Side-chain changes in a nanobody designed against CheY

The target is the chemotaxis protein CheY from Cupriavidus: MVAVIDDDPTIVESISDLLASVGHATLCFATATALLECPYLDAIACLISDIRMPVINGWQLAAILQQRRPGLQVVLMTAHDPAECGTHALPPDSVRILRKPFEAQQLLSAVEHAIGSRR

The starting nanobody, numbered sequentially along its chain, is: QVQLVESGGGLVQVGGSLRLSCVVSGSFFRHSLMGWYRQAPGKRREMVADIFNNGLTYYAGSVKGRFTISRDNAKKTSYLQMNNVKPEDTGVYYCRLQYGDSYWGQGTQVTVSS

In silico complex, binder last:
């Protein structure tokens, strides 16, 4: 099961369609809070999240999830701007970065690698 | 924007069957998690069944084997087939769509009589 968070509904729809085409169940959220309150949080193997989000950004969400779901893998999407990312942290092993724009195969490879690395 | 309309509730005898429908207007149906919840008098609203965009289903233990959730993306409709109903199945049944936010229907009453 893969969770998707982005405030752009076009991006969320495209990712959801792509993941469903290869057999992944998807849960789509508008906010990090909605994900954290989700009753299926324990069944989520991979989160795909935009880095730039209001209130709780993708880095902050990844940190929260390391405490609450240490086996959950995170793919963060970025527009490549270092100012967007804060620039000084190396991502933990459970976090991967995917630069926008990306092709469908890049997303699928990131998700499949993340799922293969968990546990 | 997104509206959910339940139908198919009513009176049903113990051991009988009933089919609930939830028609969704608006976008996002095929990407959504669809669900059915129920609330008995004096109790909290509880999950009955969920169906994911890829067809994966989950059921409350109390209804597993008796109820079946399904969806028709072309009709933007979620169904709950209730078989072998019991008195404890009495309550208001709510349709839920989850996509970003959650959206709820107004509910349909199901009453199981002996």
């Amino acid at each position: 099961m893969v969770a998707v968070i982005d405030d752009d509904p076009t991006i969320v729809e495209s990712i959801s369609d792509l993941l469903a085409s290869v057999g992944h169940a998807t849960l789509c959220f508008a906010t990090a809070t909605a994900l954290l309150e989700c009753p299926y949080l324990d069944a989520i193997a991979c989160l795909i999240s935009d880095i730039r989000m209001p209130v709780i950004n993708g880095w902050q969400l990844a940190a929260i999830l390391q405490q609450r779901r240490p086996g959950l893998q995170v793919v963060l999407m970025t527009a490549h701007d270092p100012a967007e990312c804060g620039t000084h942290a190396l991502p933990p092993d459970s976090v991967r970065i995917l630069r926008k724009p990306f092709e469908a195969q890049q997303l699928l490879s990131a998700v499949e690698h993340a799922i293969g690395s968990r546990r | 924007q997104v509206q959910l309309v339940e139908s198919g509730g009513g009176l049903v005898q113990v051991g009988g069957s009933l089919r609930l429908s939830c028609v969704v207007s608006g976008s996002f149906f095929r990407h959504s998690l669809m669900g059915w919840y129920r609330q008995a008098p004096g109790k909290r609203r509880e999950m009955v069944a969920d169906i994911f965009n890829n067809g994966l289903t989950y059921y409350a233990g109390s209804v597993k084997g008796r109820f079946t959730i399904s969806r028709d993306n072309a009709k933007k409709t979620s169904y709950l087939q209730m078989n072998n109903v019991k008195p404890e199945d009495t309550g208001v049944y709510y349709c839920r769509l989850q996509y970003g936010d959650s959206y709820w229907g107004q509910g349909t009453q199901v009453t199981v009589s002996s």

All structures and binding outcomes here are computed predictions, not measurements.

Trial 1. The binder takes alanine in place of Tyr58 (CDR2) and glutamate in place of Tyr99 (CDR3). Tyr58 touches target Met1 and Tyr40, and Tyr99 touches target Val12 and Cys28. Predicted affinity falls sharply. No reliable complex emerges, possibly because both patches lose aromatic cover.

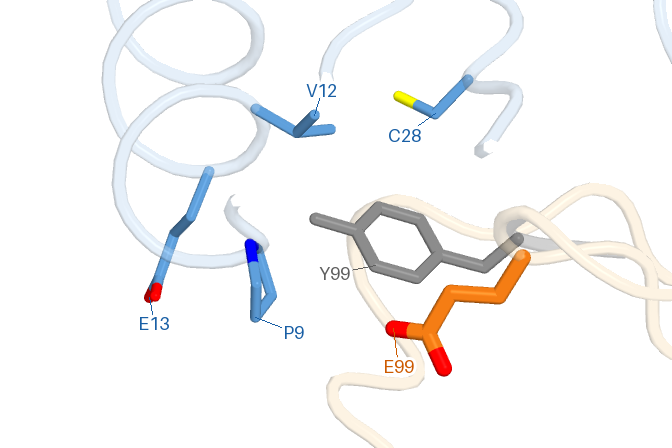
Glutamate in place of Tyr99 near target Val12 and Cys28, with the old side chain gray, the new one orange and target residues blue. In every panel, a dashed line is a polar contact in that particular model; some don't hold up in repeat predictions, and the text doesn't count them.

Trial 2. CDR1 receives asparagine in place of His31, which touches target Glu13 and Ser16 and hydrogen-bonds to Asp17. Predicted binding is improved, and the change is kept. Asn31 retains the Ser16 and Asp17 contacts. Binder Tyr99 gains a hydrogen bond to the target Glu13 backbone, which may outweigh one lost between binder Asn53 and target Ser16.

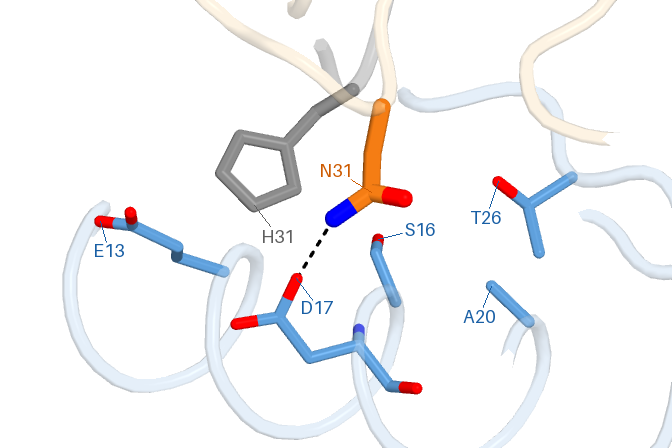
Asparagine in place of His31, near target Glu13, Ser16 and Asp17.

Trial 3. The changes are methionine in place of Arg30, which forms a salt bridge with target Asp17, and leucine in place of Asn54, which hydrogen-bonds to the target Gly23 backbone and touches His24 and Ala25. The design ranks worse. Met30 makes no lasting contact, while Leu54 reaches target Ala20 but lacks the hydrogen bond. Extra packing apparently does not replace the polar links.

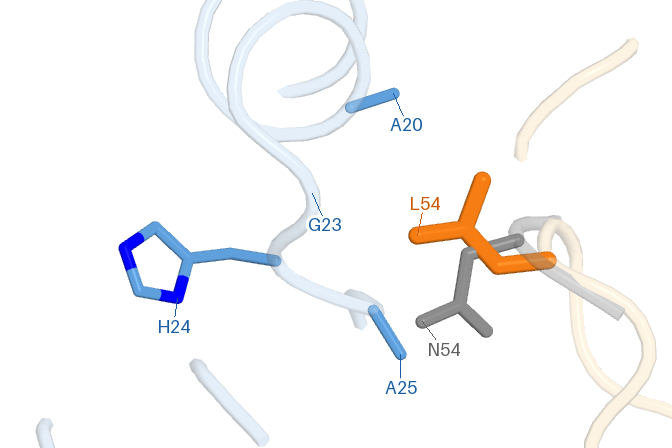
Leucine in place of Asn54, near target Ala20, Gly23, His24 and Ala25.

Trial 4. Glutamate goes in place of Asp50, which hydrogen-bonds to target Tyr40, and arginine in place of Gln98, which bonds to the target Cys28 backbone. Predicted affinity decreases greatly. The binding mode is uncertain, and the longer side chains may not fit these sites.

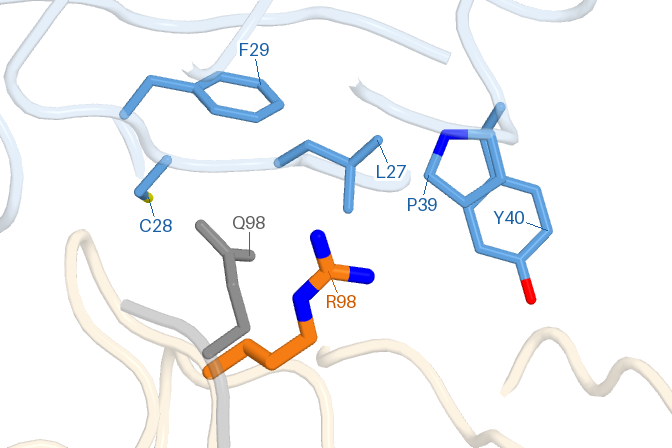
Arginine in place of Gln98, near target Cys28 and Tyr40.

Trial 5. CDR2 takes leucine in place of Phe52, whose ring lies against target Met1, Ala25, Leu27 and Tyr40. This is expected to reduce affinity. Leu52 reaches only Met1 and Leu27, suggesting that the broader ring covers this hydrophobic patch better.

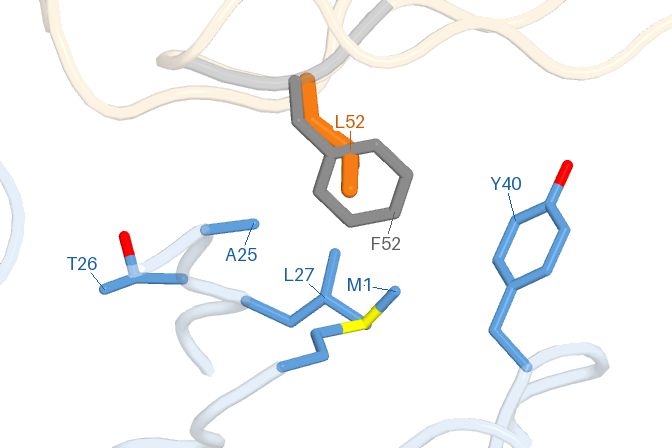
Leucine in place of Phe52, near target Met1, Ala25, Leu27 and Tyr40.

Trial 6. Asparagine stands in place of Asp50, which rests against target Tyr40 and hydrogen-bonds to it. Predicted binding is greatly reduced, with no dependable model of the complex. Since the two side chains are similar in size, the charged carboxylate, a stronger hydrogen-bond acceptor, probably matters.

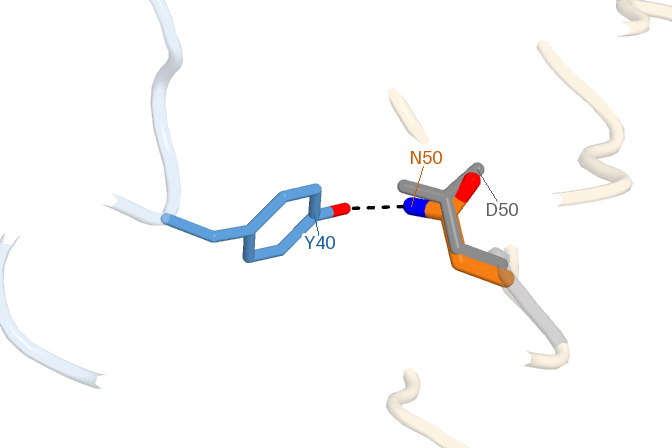
Asparagine in place of Asp50, near target Tyr40.

Trial 7. CDR2 receives aspartate in place of Asn54, which bonds to the target Gly23 backbone, and phenylalanine in place of Leu56, which touches target Ala25. The design ranks far worse and cannot be placed reliably. Aspartate's lack of a hydrogen-bond donor or the ring's bulk could be responsible.

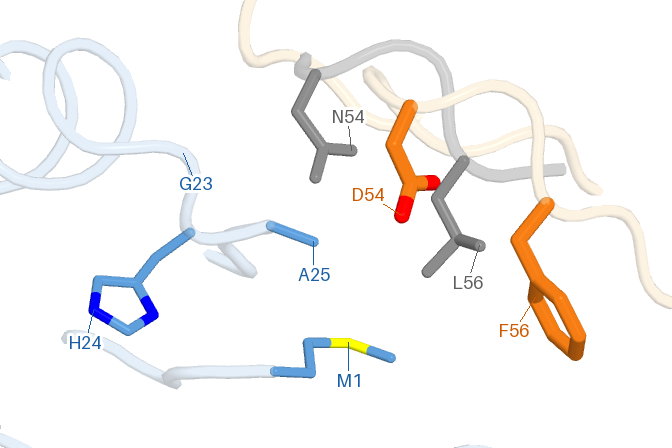
Aspartate in place of Asn54 and phenylalanine in place of Leu56, near target Gly23 and Ala25.

Trial 8. The binder carries glycine in place of Asn54 and proline in place of Leu56, residues that together contact target Gly23 to Ala25. Predicted affinity falls steeply. Neither new residue holds a contact, binder Phe52 leaves target Ala25, and binder Asn53 loses its hydrogen bonds to target Thr26. This suggests a distorted CDR2 loop.

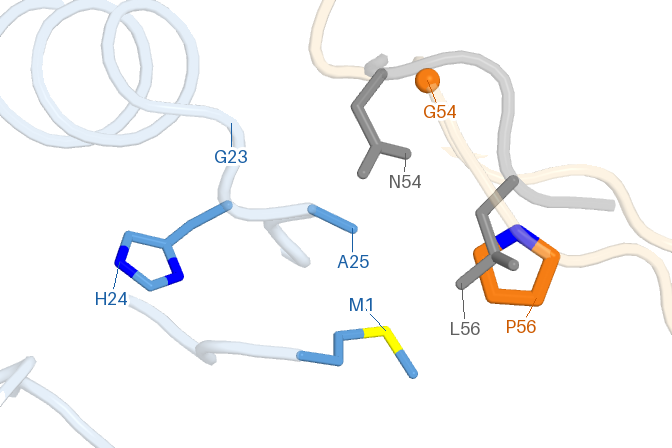
Glycine in place of Asn54 and proline in place of Leu56, near target Gly23 and Ala25.

Trial 9. CDR3 takes serine in place of Gly100, whose backbone hydrogen-bonds to that of target Cys28. Predicted binding is essentially unchanged, and glycine stays. Ser100 keeps the backbone bond but adds no contact of its own, which probably explains the tie.

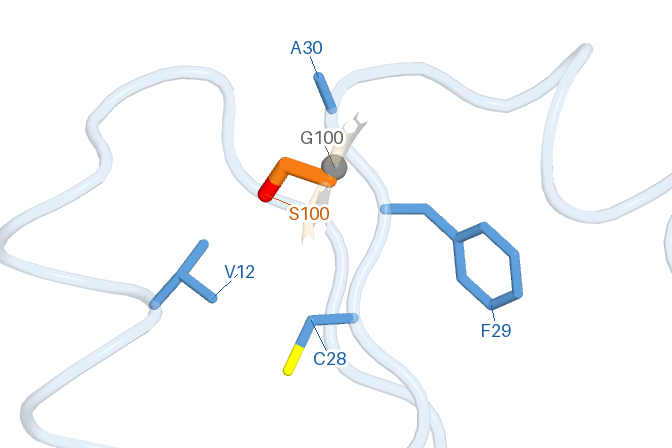
Serine in place of Gly100, near target Val12 and Cys28.

Trial 10. Tyrosine goes in place of Asn31, which touches target Ser16 and hydrogen-bonds to Asp17. Predicted affinity decreases. The ring lies against target Glu13 and Asp17 without a hydrogen bond, and binder Tyr99 loses its bond to the Glu13 backbone. Packing alone seems a poor match for this acidic helix.

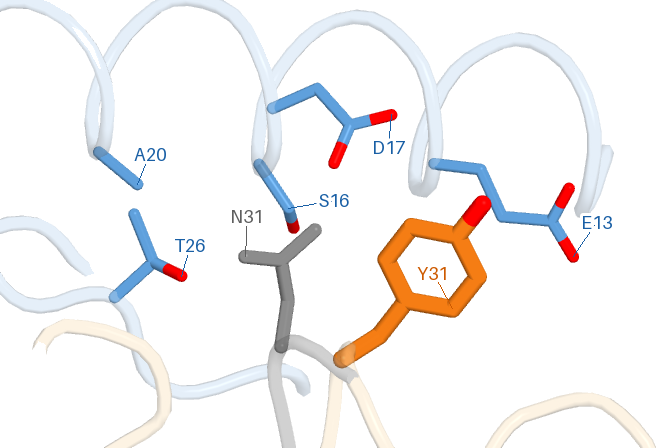
Tyrosine in place of Asn31, near target Glu13, Ser16 and Asp17.

Trial 11. The changes are valine in place of Tyr58, which touches target Met1 and Tyr40, and leucine in place of Gly100, the backbone partner of target Cys28. Predicted affinity rises, and both are carried forward. Val58 touches only Tyr40. Leu100 keeps the backbone bond and adds packing against target Pro9, Val12, Cys28, Phe29 and Ala30, while binder Phe28 also meets Pro9. Filling this nonpolar surface is a plausible cause, although neither change is tested alone.

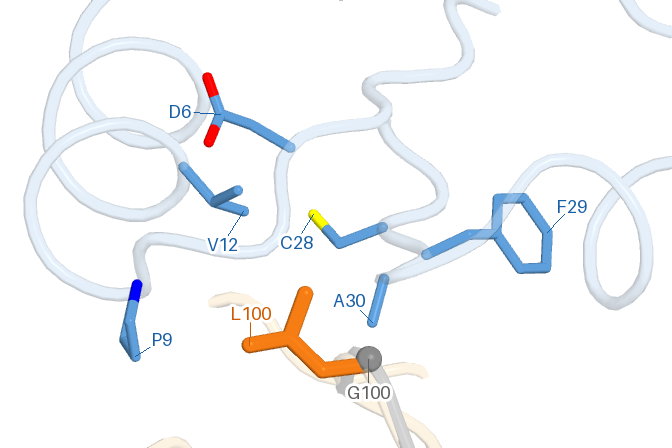
Leucine in place of Gly100, near target Pro9, Val12, Cys28, Phe29 and Ala30.

Trial 12. The binder takes isoleucine in place of Leu33, which touches target Leu27 and Tyr40, and alanine in place of Asp50, which bonds to that tyrosine. It ranks far worse than the best design so far, and its placement is uncertain. Loss of the carboxylate would fit trial 6, though isoleucine may contribute.

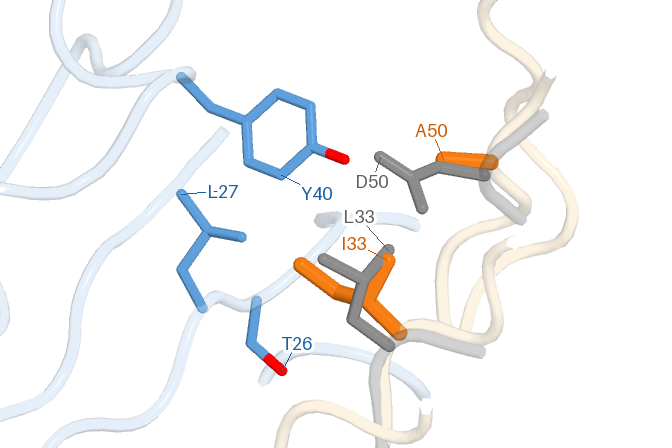
Isoleucine in place of Leu33 and alanine in place of Asp50, near target Leu27 and Tyr40.

Trial 13. CDR2 carries tyrosine in place of Phe52, which covers the patch around target Leu27, and lysine in place of Asn54, which bonds to the target Gly23 backbone. Predicted binding is strongly reduced. No convincing complex forms, perhaps because a buried hydroxyl or a long charged chain fits poorly.

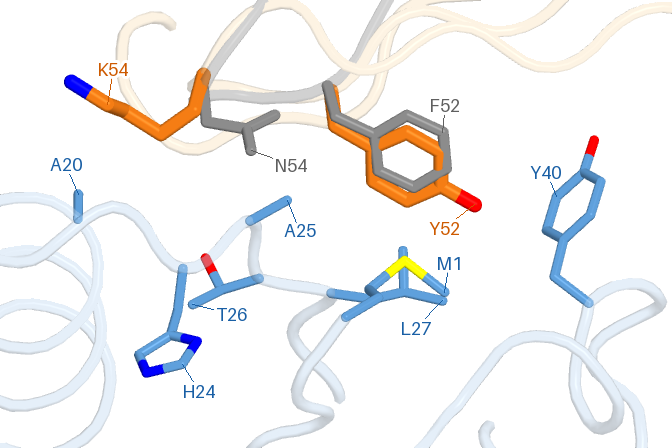
Tyrosine in place of Phe52 and lysine in place of Asn54, near target Ala25 and Leu27.

Trial 14. Isoleucine stands in place of binder Phe28, which touches target Pro9, and tyrosine in place of Asn54, which contacts target Gly23 to Ala25. Predicted affinity falls sharply. Ile28 has no stable contact, and Tyr54 touches Gly23 and Ala25 but loses His24 and the backbone hydrogen bond. Losses at either position could account for the fall.

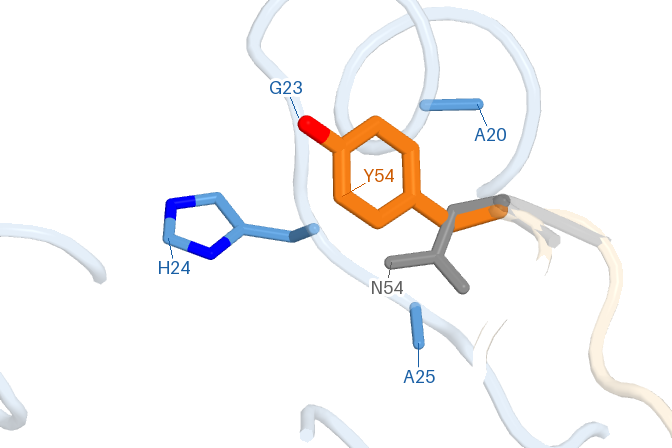
Tyrosine in place of Asn54, near target Gly23, His24 and Ala25.

Trial 15. CDR1 receives threonine in place of Phe28, which touches target Pro9, and arginine in place of Asn31, which contacts target Ser16 and Asp17. The pair is expected to enhance affinity and is kept. Thr28 makes no lasting contact, whereas Arg31 forms salt bridges with target Glu13 and Asp17. This charge pairing probably outweighs the losses, which include binder Arg30's bridge to Glu13 and binder Leu100's contact with Pro9, but threonine's share is unknown.

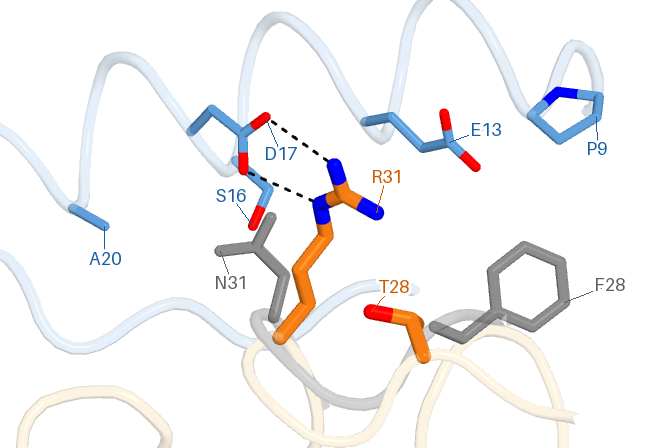
Arginine in place of Asn31 and threonine in place of Phe28, near target Pro9, Glu13 and Asp17.

Trial 16. Histidine goes in place of Arg31, which bridges target Glu13 and Asp17, and leucine in place of Asp50, which bonds to target Tyr40. The design ranks far worse. Its contacts cannot be assigned reliably, but removing charged partners from both sites is a likely cause.

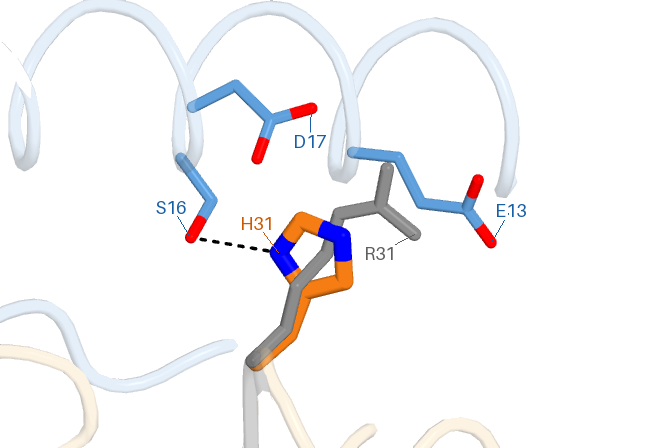
Histidine in place of Arg31, near target Glu13 and Asp17.

Trial 17. CDR1 takes serine in place of Arg30 and tyrosine in place of Arg31. Both arginines pair with target Asp17, and Arg31 also with Glu13. Predicted affinity decreases. Ser30 holds no contact, while Tyr31 lies along the helix and hydrogen-bonds to Asp17. Binder Thr28 and Tyr99 gain bonds to target Glu13, but binder Asn54 loses target Gly23 and His24. Neutral hydrogen bonds seem not to make up for the salt bridges.

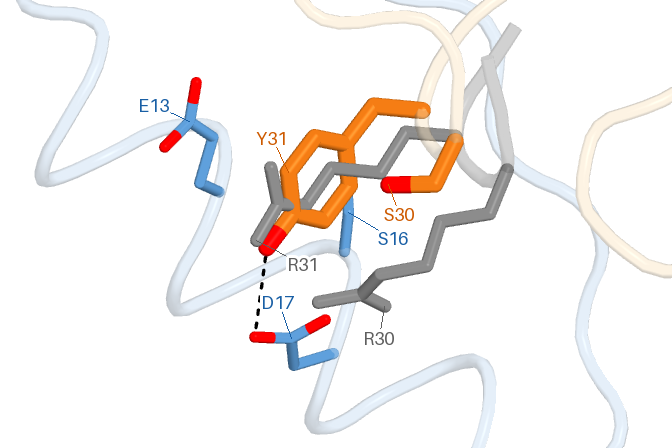
Tyrosine in place of Arg31 and serine in place of Arg30, near target Glu13 and Asp17.

Trial 18. The changes are methionine in place of Leu33, which touches target Leu27, and glutamate in place of Asn53, which hydrogen-bonds to the target Thr26 backbone. Predicted binding is greatly reduced. No clear binding mode emerges, possibly because longer side chains crowd this strand.

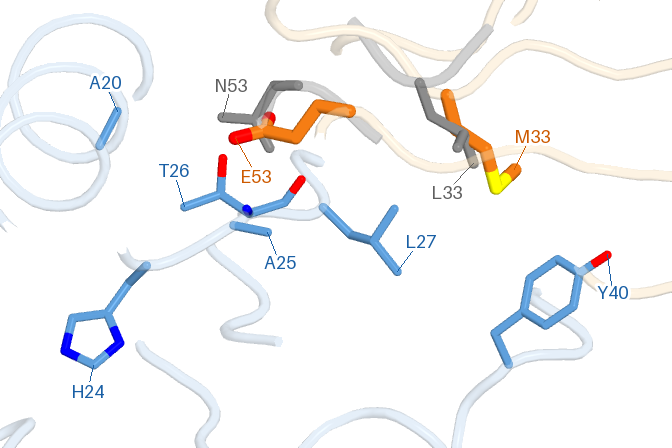
Glutamate in place of Asn53 and methionine in place of Leu33, near target Thr26 and Leu27.

The best design overall comes from trial 15 and carries Thr28, Arg31, Val58 and Leu100. It ranks far better than the start, with a confidently modelled interface: QVQLVESGGGLVQVGGSLRLSCVVSGSTFRRSLMGWYRQAPGKRREMVADIFNNGLTVYAGSVKGRFTISRDNAKKTSYLQMNNVKPEDTGVYYCRLQYLDSYWGQGTQVTVSS

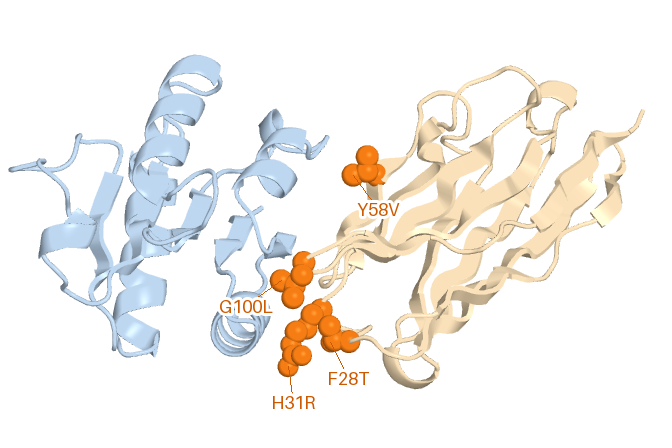
The final complex, with the target pale blue, the binder pale orange and side chains that differ from the start as orange spheres.

The predictions favor arginines at binder positions 30 and 31, facing target Glu13 and Asp17. They favor hydrophobic cover from binder Leu33 and Phe52 around target Leu27, and from binder Tyr99 and Leu100 around target Val12 and Cys28, with valine tolerated at position 58. Binder Asp50 is best kept for target Tyr40, and binder Asn53, Asn54 and Gln98 for hydrogen bonds to the target backbone. Single changes argue against neutralizing Asp50, shrinking Phe52 or putting tyrosine at position 31. Every replacement of Asn54 also accompanies lower predicted affinity, though always alongside another change.